Student: The target is a HicB-like antitoxin domain-containing protein from Pantoea, with this sequence: MRYPIYIHRTDTGTYSGFVPDIQGCFFAGDTFNKTIEDAASAIDAHVEFTVNEGGRIPVARTFEIYADDPDCQGGTWAYIDVDLSKYDGRSVN

The starting nanobody, numbered sequentially along its chain, is: QVQLQESGGGLVQAGGSLRLSCAASGNIDDTDYMGWYRQAPGKEREFVAAIVLGVITYYADSVKGRFTISRDNAKNTVYLQMNSLKPEDTAVYYCASVRLGYWGQGTQVTVSS

Predicted starting complex, target first:
Amino acid sequence: MRYPIYIHRTDTGTYSGFVPDIQGCFFAGDTFNKTIEDAASAIDAHVEFTVNEGGRIPVARTFEIYADDPDCQGGTWAYIDVDLSKYDGRSVN
Amino acid sequence: QVQLQESGGGLVQAGGSLRLSCAASGNIDDTDYMGWYRQAPGKEREFVAAIVLGVITYYADSVKGRFTISRDNAKNTVYLQMNSLKPEDTAVYYCASVRLGYWGQGTQVTVSS
């Protein structure tokens, strides 16, 4: 599954962001590339936690759904591919 | 090892305020990300607020403008100031680092109308 992530530059020149389709999934890094790596780690942790709690894996949507969200202005969009093969694919909404 | 201890819950009337505290103990190298979650009876646990890098804050839409997350760097403590409380805010509130798999035991917040 491919999740859109939103990344913005902080006041101190580091990066932070979130995964709009996964509430409470945040990440950060001191470079753009490290922020991408941290985002992948954050998604893996949240999906594992959700499955372990018996919850449903959030359905990934296109970043365009969030185009008018005031929290998603002026930053950068990227996509993170997540391998869900170790979970039941029918658990995905 | 990290242990998280919530405090500050209780019973409050609608429109009132509460301040929750989360004291962290042990080595929390990934404390750059701490958050609050809540779970009402019969509902899934939901995100409330997070503080990243000690200064960057994120809020669920349902609490924006009413709740404020902050961190006391000297005490290794994260706070959630909850203002203009509504009955819909009634839940057990958990402090968490979901990335590291650490969760507190929860503190009950009950908002009466």

Tutor: All the structures and binding effects here are predictions, and nothing has been measured.

Student: What does L53I do in the binder's CDR2?

Tutor: The design ranks about level with the parent, so L53 stays. Leucine rests against A28 on a target strand, while isoleucine only grazes target T14 and A28. Rearranging this small hydrophobic side chain seems to matter little.

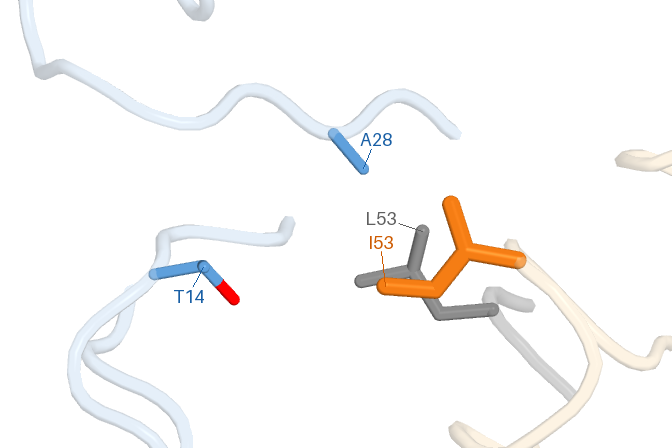
L53I is shown with the old side chain in gray, the new one in orange, and target T14 and A28 in blue. Dashes in these pictures mark polar contacts in a single prediction; the description keeps to bonds found in a majority of the models.

Student: And L53W?

Tutor: Predicted affinity rises, and this becomes the parent. Tryptophan extends the contact from target A28 to T14 and G29, probably because a broad ring can lie across such small residues. Binder Y33 and Y37 lose their hydrogen bonds to the target's G24 backbone, but Y33 now meets target F27 and hydrogen-bonds to D38.

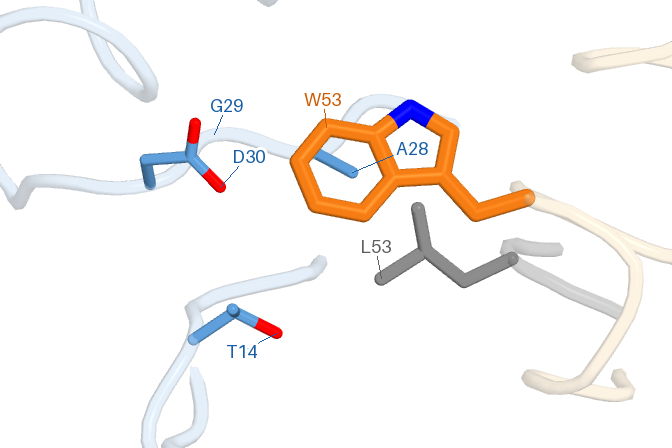
L53W is shown with target T14, A28, G29 and D30.

Student: What about R99W in CDR3?

Tutor: It ranks far lower. Arginine forms a salt bridge with D38 on a target helix and hydrogen-bonds to target S41 and the F26 backbone. Tryptophan keeps the backbone bond and lies along the helix, but the salt bridge and S41 bond disappear and the binder shifts. Extra packing apparently cannot replace that polar network.

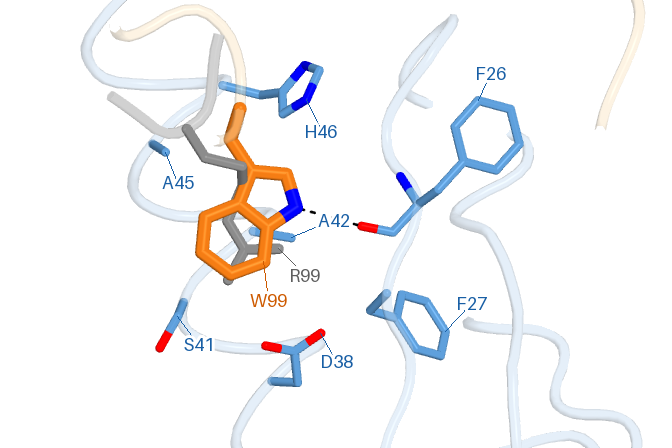
R99W is shown with target F26, D38, S41, A42, A45 and H46.

Student: How does Y33H/I56W/Y58F/R99V fare?

Tutor: It underperforms badly in silico. F58 lacks the hydroxyl, and tyrosine's hydrogen bonds to target H8, S16 and the G17 backbone vanish. V99 loses the salt bridge, and H33 retains only the bond to target D38. W56 reaches target T14 and G29, which binder W53 gives up. The blame cannot be assigned to one mutation.

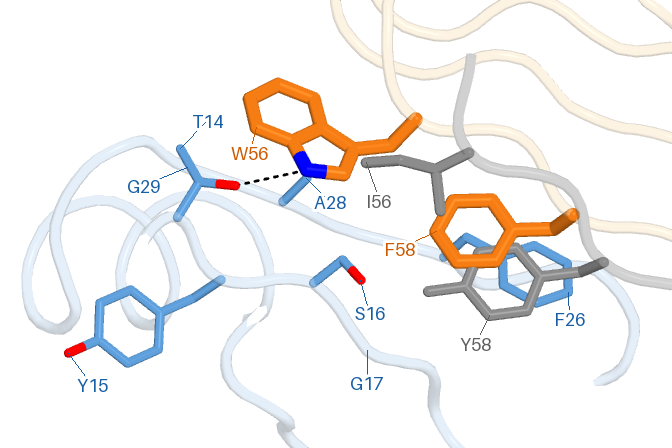
Y58F and I56W are shown with target T14, S16, G17, F26, A28 and G29.

Student: What happens with Y58H, in CDR2?

Tutor: Predicted affinity falls steeply. Tyrosine lies against target F18 and F26 while making its hydrogen bonds, whereas histidine keeps only the F26 contact. It is probably too short to reach those polar partners.

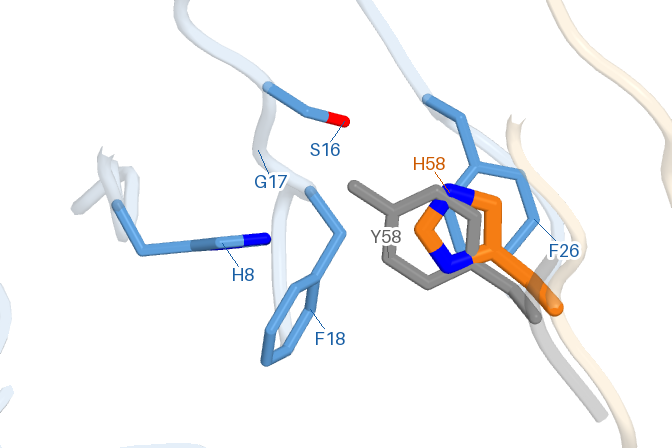
Y58H is shown with target H8, S16, G17, F18 and F26.

Student: And V52S, in the same loop?

Tutor: That design ranks much lower. Valine sits against target F26, but serine makes no lasting contact, and neighbouring binder W53 loses target T14 and G29. Valine may both cover the aromatic ring and help position the loop.

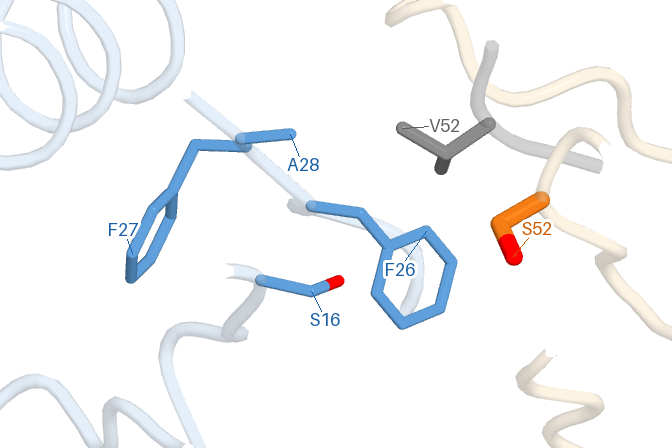
V52S is shown with target S16, F26, F27 and A28.

Student: What does T31S do in CDR1?

Tutor: Predicted affinity is essentially unchanged, and the parent stays. Neither side chain touches the target consistently, so removing a methyl group probably disturbs little.

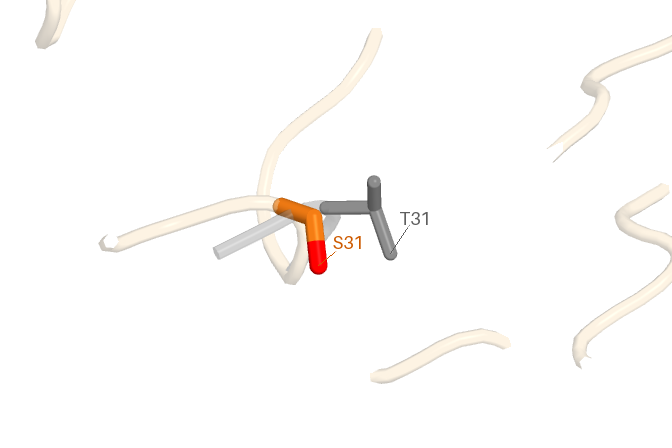
T31S is shown with no target residue close enough to draw.

Student: How about Y58W?

Tutor: It ranks far below the parent. Tryptophan touches all of tyrosine's target partners, but hydrogen-bonds only to S16, and binder V52 loses target F26. The site seems to need tyrosine's particular shape and hydroxyl placement more than bulk.

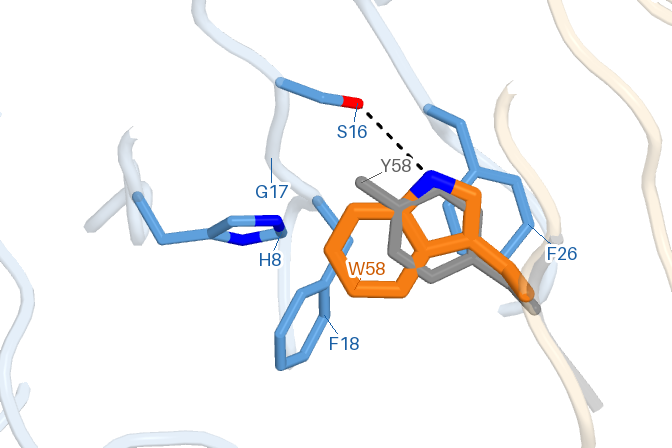
Y58W is shown with target H8, S16, G17, F18 and F26.

Student: What comes of V52T?

Tutor: It underperforms heavily in silico. No reliable bound arrangement emerges, so there are no new contacts to interpret. Threonine is shaped like valine, which suggests that a hydroxyl is unwelcome beside target F26.

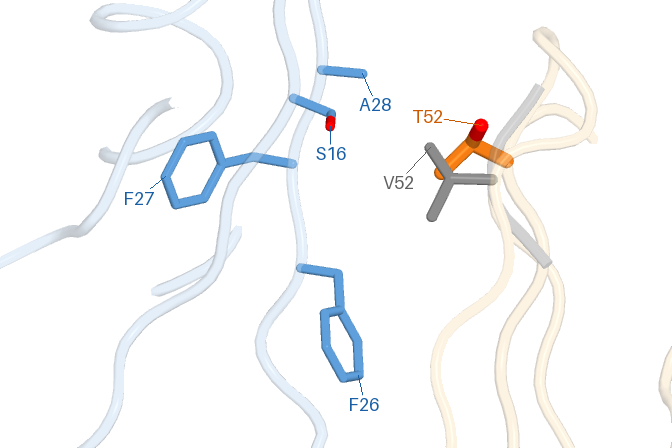
V52T is shown with target S16, F26, F27 and A28.

Student: And V52A?

Tutor: Predicted affinity falls sharply. Alanine no longer reaches target F26, while binder Y33 loses target F27 and D38, and binder W53 loses target T14. Together with serine and threonine, this suggests the position needs both size and nonpolar character.

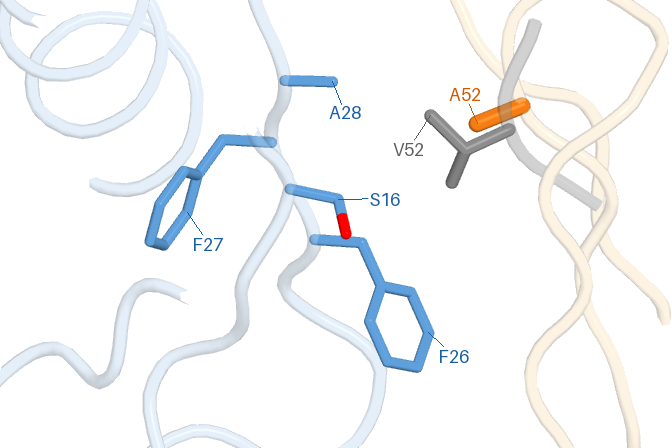
V52A is shown with target S16, F26, F27 and A28.

Student: What about R99I?

Tutor: The design ranks far lower, and its placement on the target is too uncertain to read. Isoleucine can offer neither arginine's charge nor its side-chain hydrogen bonds, which again points to the pairing with target D38 and S41.

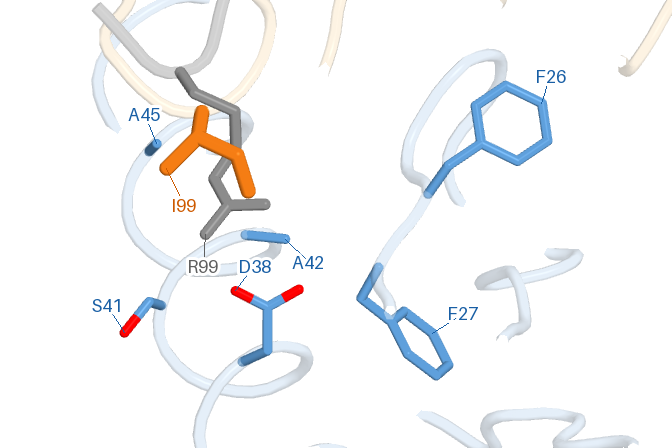
R99I is shown with target F26, F27, D38, S41, A42 and A45.

Student: How does A50F/V52P/Y58R/R99H compare?

Tutor: It underperforms by a wide margin in silico. F50 and P52 still touch target F26, but the binder shifts. R58 trades tyrosine's hydrogen bonds for salt bridges with target D69 and D71, while H99 bonds to target S41 but loses D38. The new charge pairs evidently do not compensate, though the individual effects are entangled.

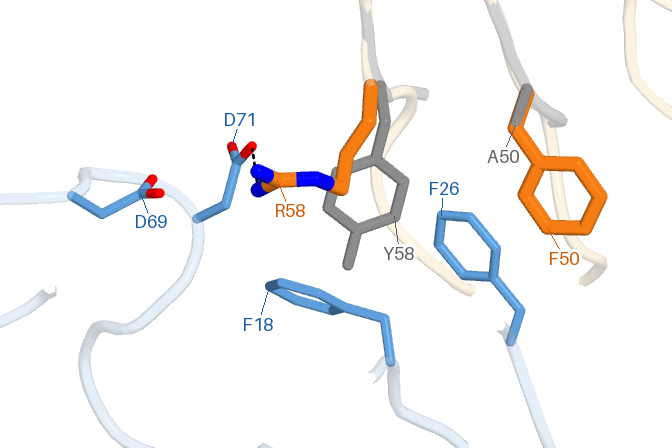
Y58R and A50F are shown with target F18, F26, D69 and D71, with the old binder overlaid on the new pose.

Student: And W53Y?

Tutor: Predicted affinity falls a long way. Tyrosine keeps target A28 but loses T14 and G29, and binder V52 comes off target F26. The smaller footprint alone does not explain so large a drop, since leucine also rested only on A28.

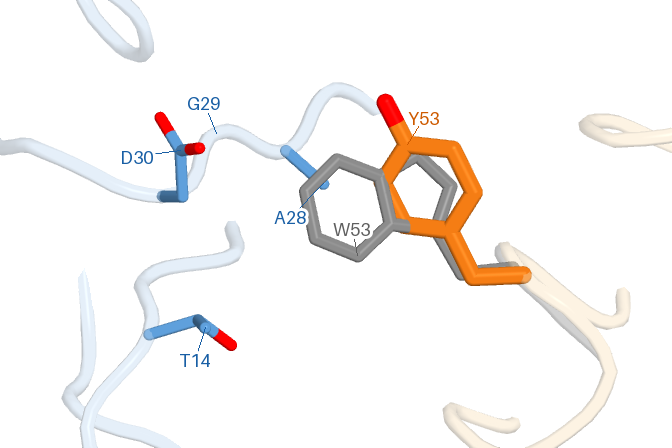
W53Y is shown with target T14, A28, G29 and D30.

Student: What does Y33N/W53F/I56T/Y58S do?

Tutor: It ranks much lower. N33 merely brushes the target, F53 keeps only target A28, T56 lets go of target T10 and S16, and S58 keeps only target F26. The binder also shifts. Shrinking these side chains together probably removes too much of the interface.

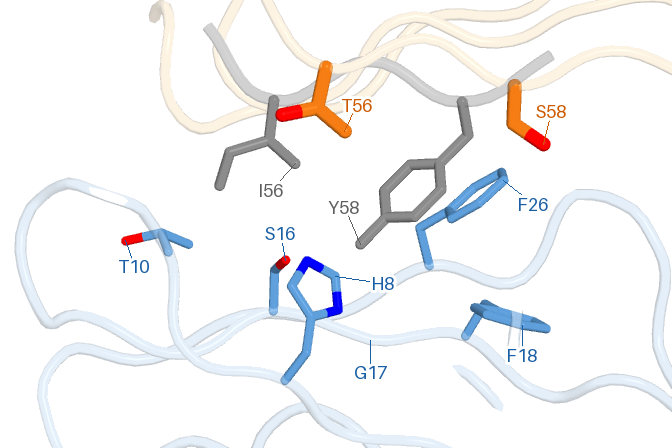
Y58S and I56T are shown with target H8, T10, S16, G17, F18 and F26.

Student: What about T31S/Y33E/V98L/G101W?

Tutor: This design outperforms the parent in silico, and all its mutations carry forward. In CDR3, W101 packs against H46 and F49 on the target helix, where glycine made no steady contact. V98 used to cover those residues, and L98 meets target F26 instead. S31 stays clear of the target, while E33 gives up tyrosine's contacts and puts a negative charge near target D38. The new CDR3 packing plausibly outweighs that repulsion, but no mutation can take sole credit.

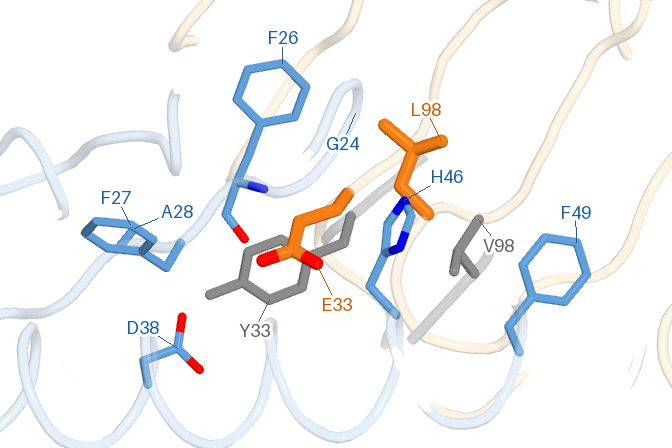
Y33E and V98L are shown with target G24, F26, F27, A28, D38, H46 and F49.

Student: And E33F on that parent?

Tutor: Predicted affinity rises, making this the new parent. The like-charge pairing with target D38 is gone, and phenylalanine lies against target F26, F27 and A28. Both relief from repulsion and added hydrophobic contact probably help.

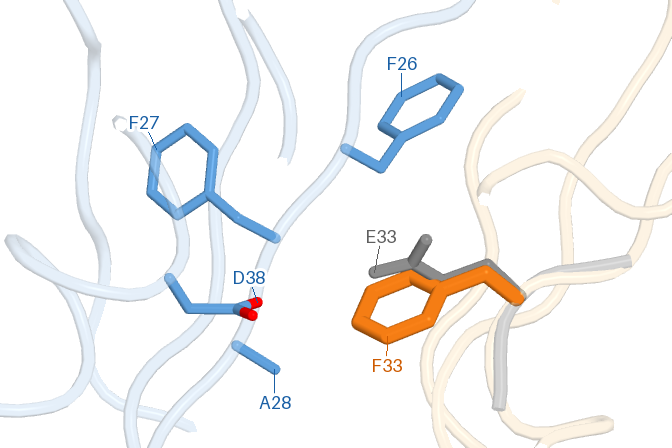
E33F is shown with target F26, F27, A28 and D38.

Student: What happens with W101N?

Tutor: It ranks lower, so W101 stays. Asparagine holds neither target H46 nor F49. Binder L98 and L100 pick up contacts with target H46, but binder F33 loses target F26. This supports the idea that the large ring contributes by covering the helix.

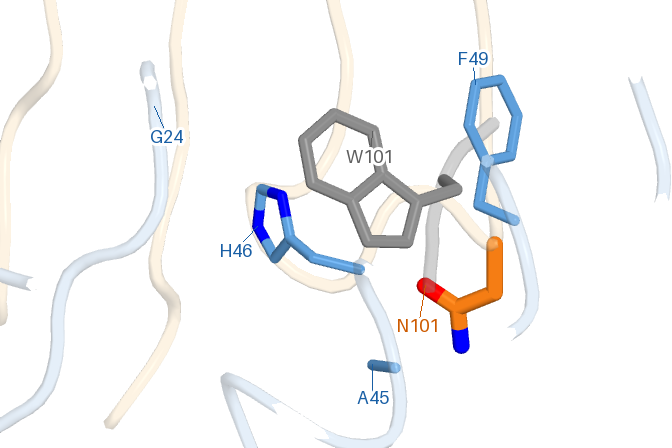
W101N is shown with target G24, A45, H46 and F49.

Student: And Y58S by itself?

Tutor: It underperforms severely in silico. Serine still touches target F26 but loses F18 and the hydrogen bonds to H8, S16 and G17. A hydroxyl seems useful here only when a ring carries it far enough.

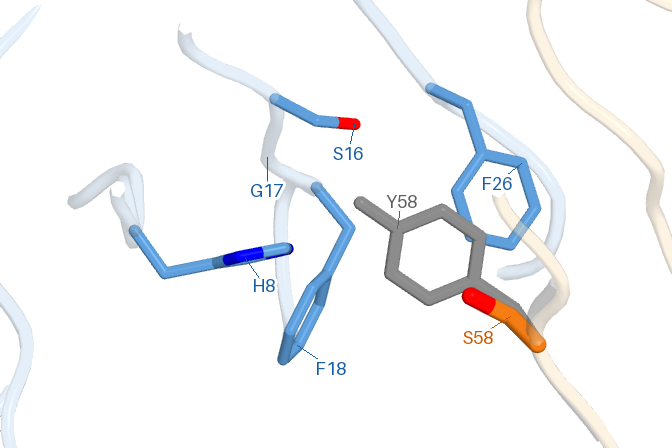
Y58S is shown with target H8, S16, G17, F18 and F26.

Student: Which design is best overall?

Tutor: The one carrying T31S/Y33F/L53W/V98L/G101W. It ranks far higher than the start and has a confidently predicted interface. Its sequence is: QVQLQESGGGLVQAGGSLRLSCAASGNIDDSDFMGWYRQAPGKEREFVAAIVWGVITYYADSVKGRFTISRDNAKNTVYLQMNSLKPEDTAVYYCASLRLWYWGQGTQVTVSS

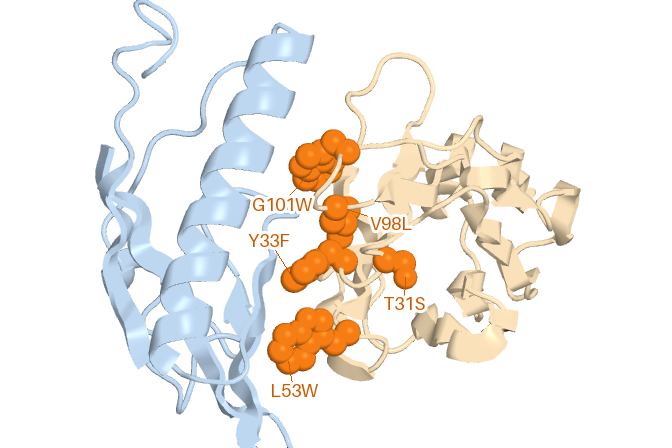
The final complex is shown with the target in pale blue, the binder in pale orange, and side chains that differ from the start as orange spheres.

Student: So what does this target want from a binder?

Tutor: The predictions favor a nonpolar cluster around target F26, supplied by binder F33, F47, A50, V52 and L98, with valine preferred at 52. They also favor precise polar anchors: binder Y58 for target H8, S16 and the G17 backbone, and binder R99 for target D38 and the F26 backbone. Broad rings suit the flanks, with binder W53 over target T14, A28, G29 and D30, and binder W101 over target H46 and F49.

They argue against a negative charge at binder position 33, a smaller or polar residue at 52, tyrosine at 53, a small polar residue at 101, and giving up Y58 or R99, even for a larger side chain.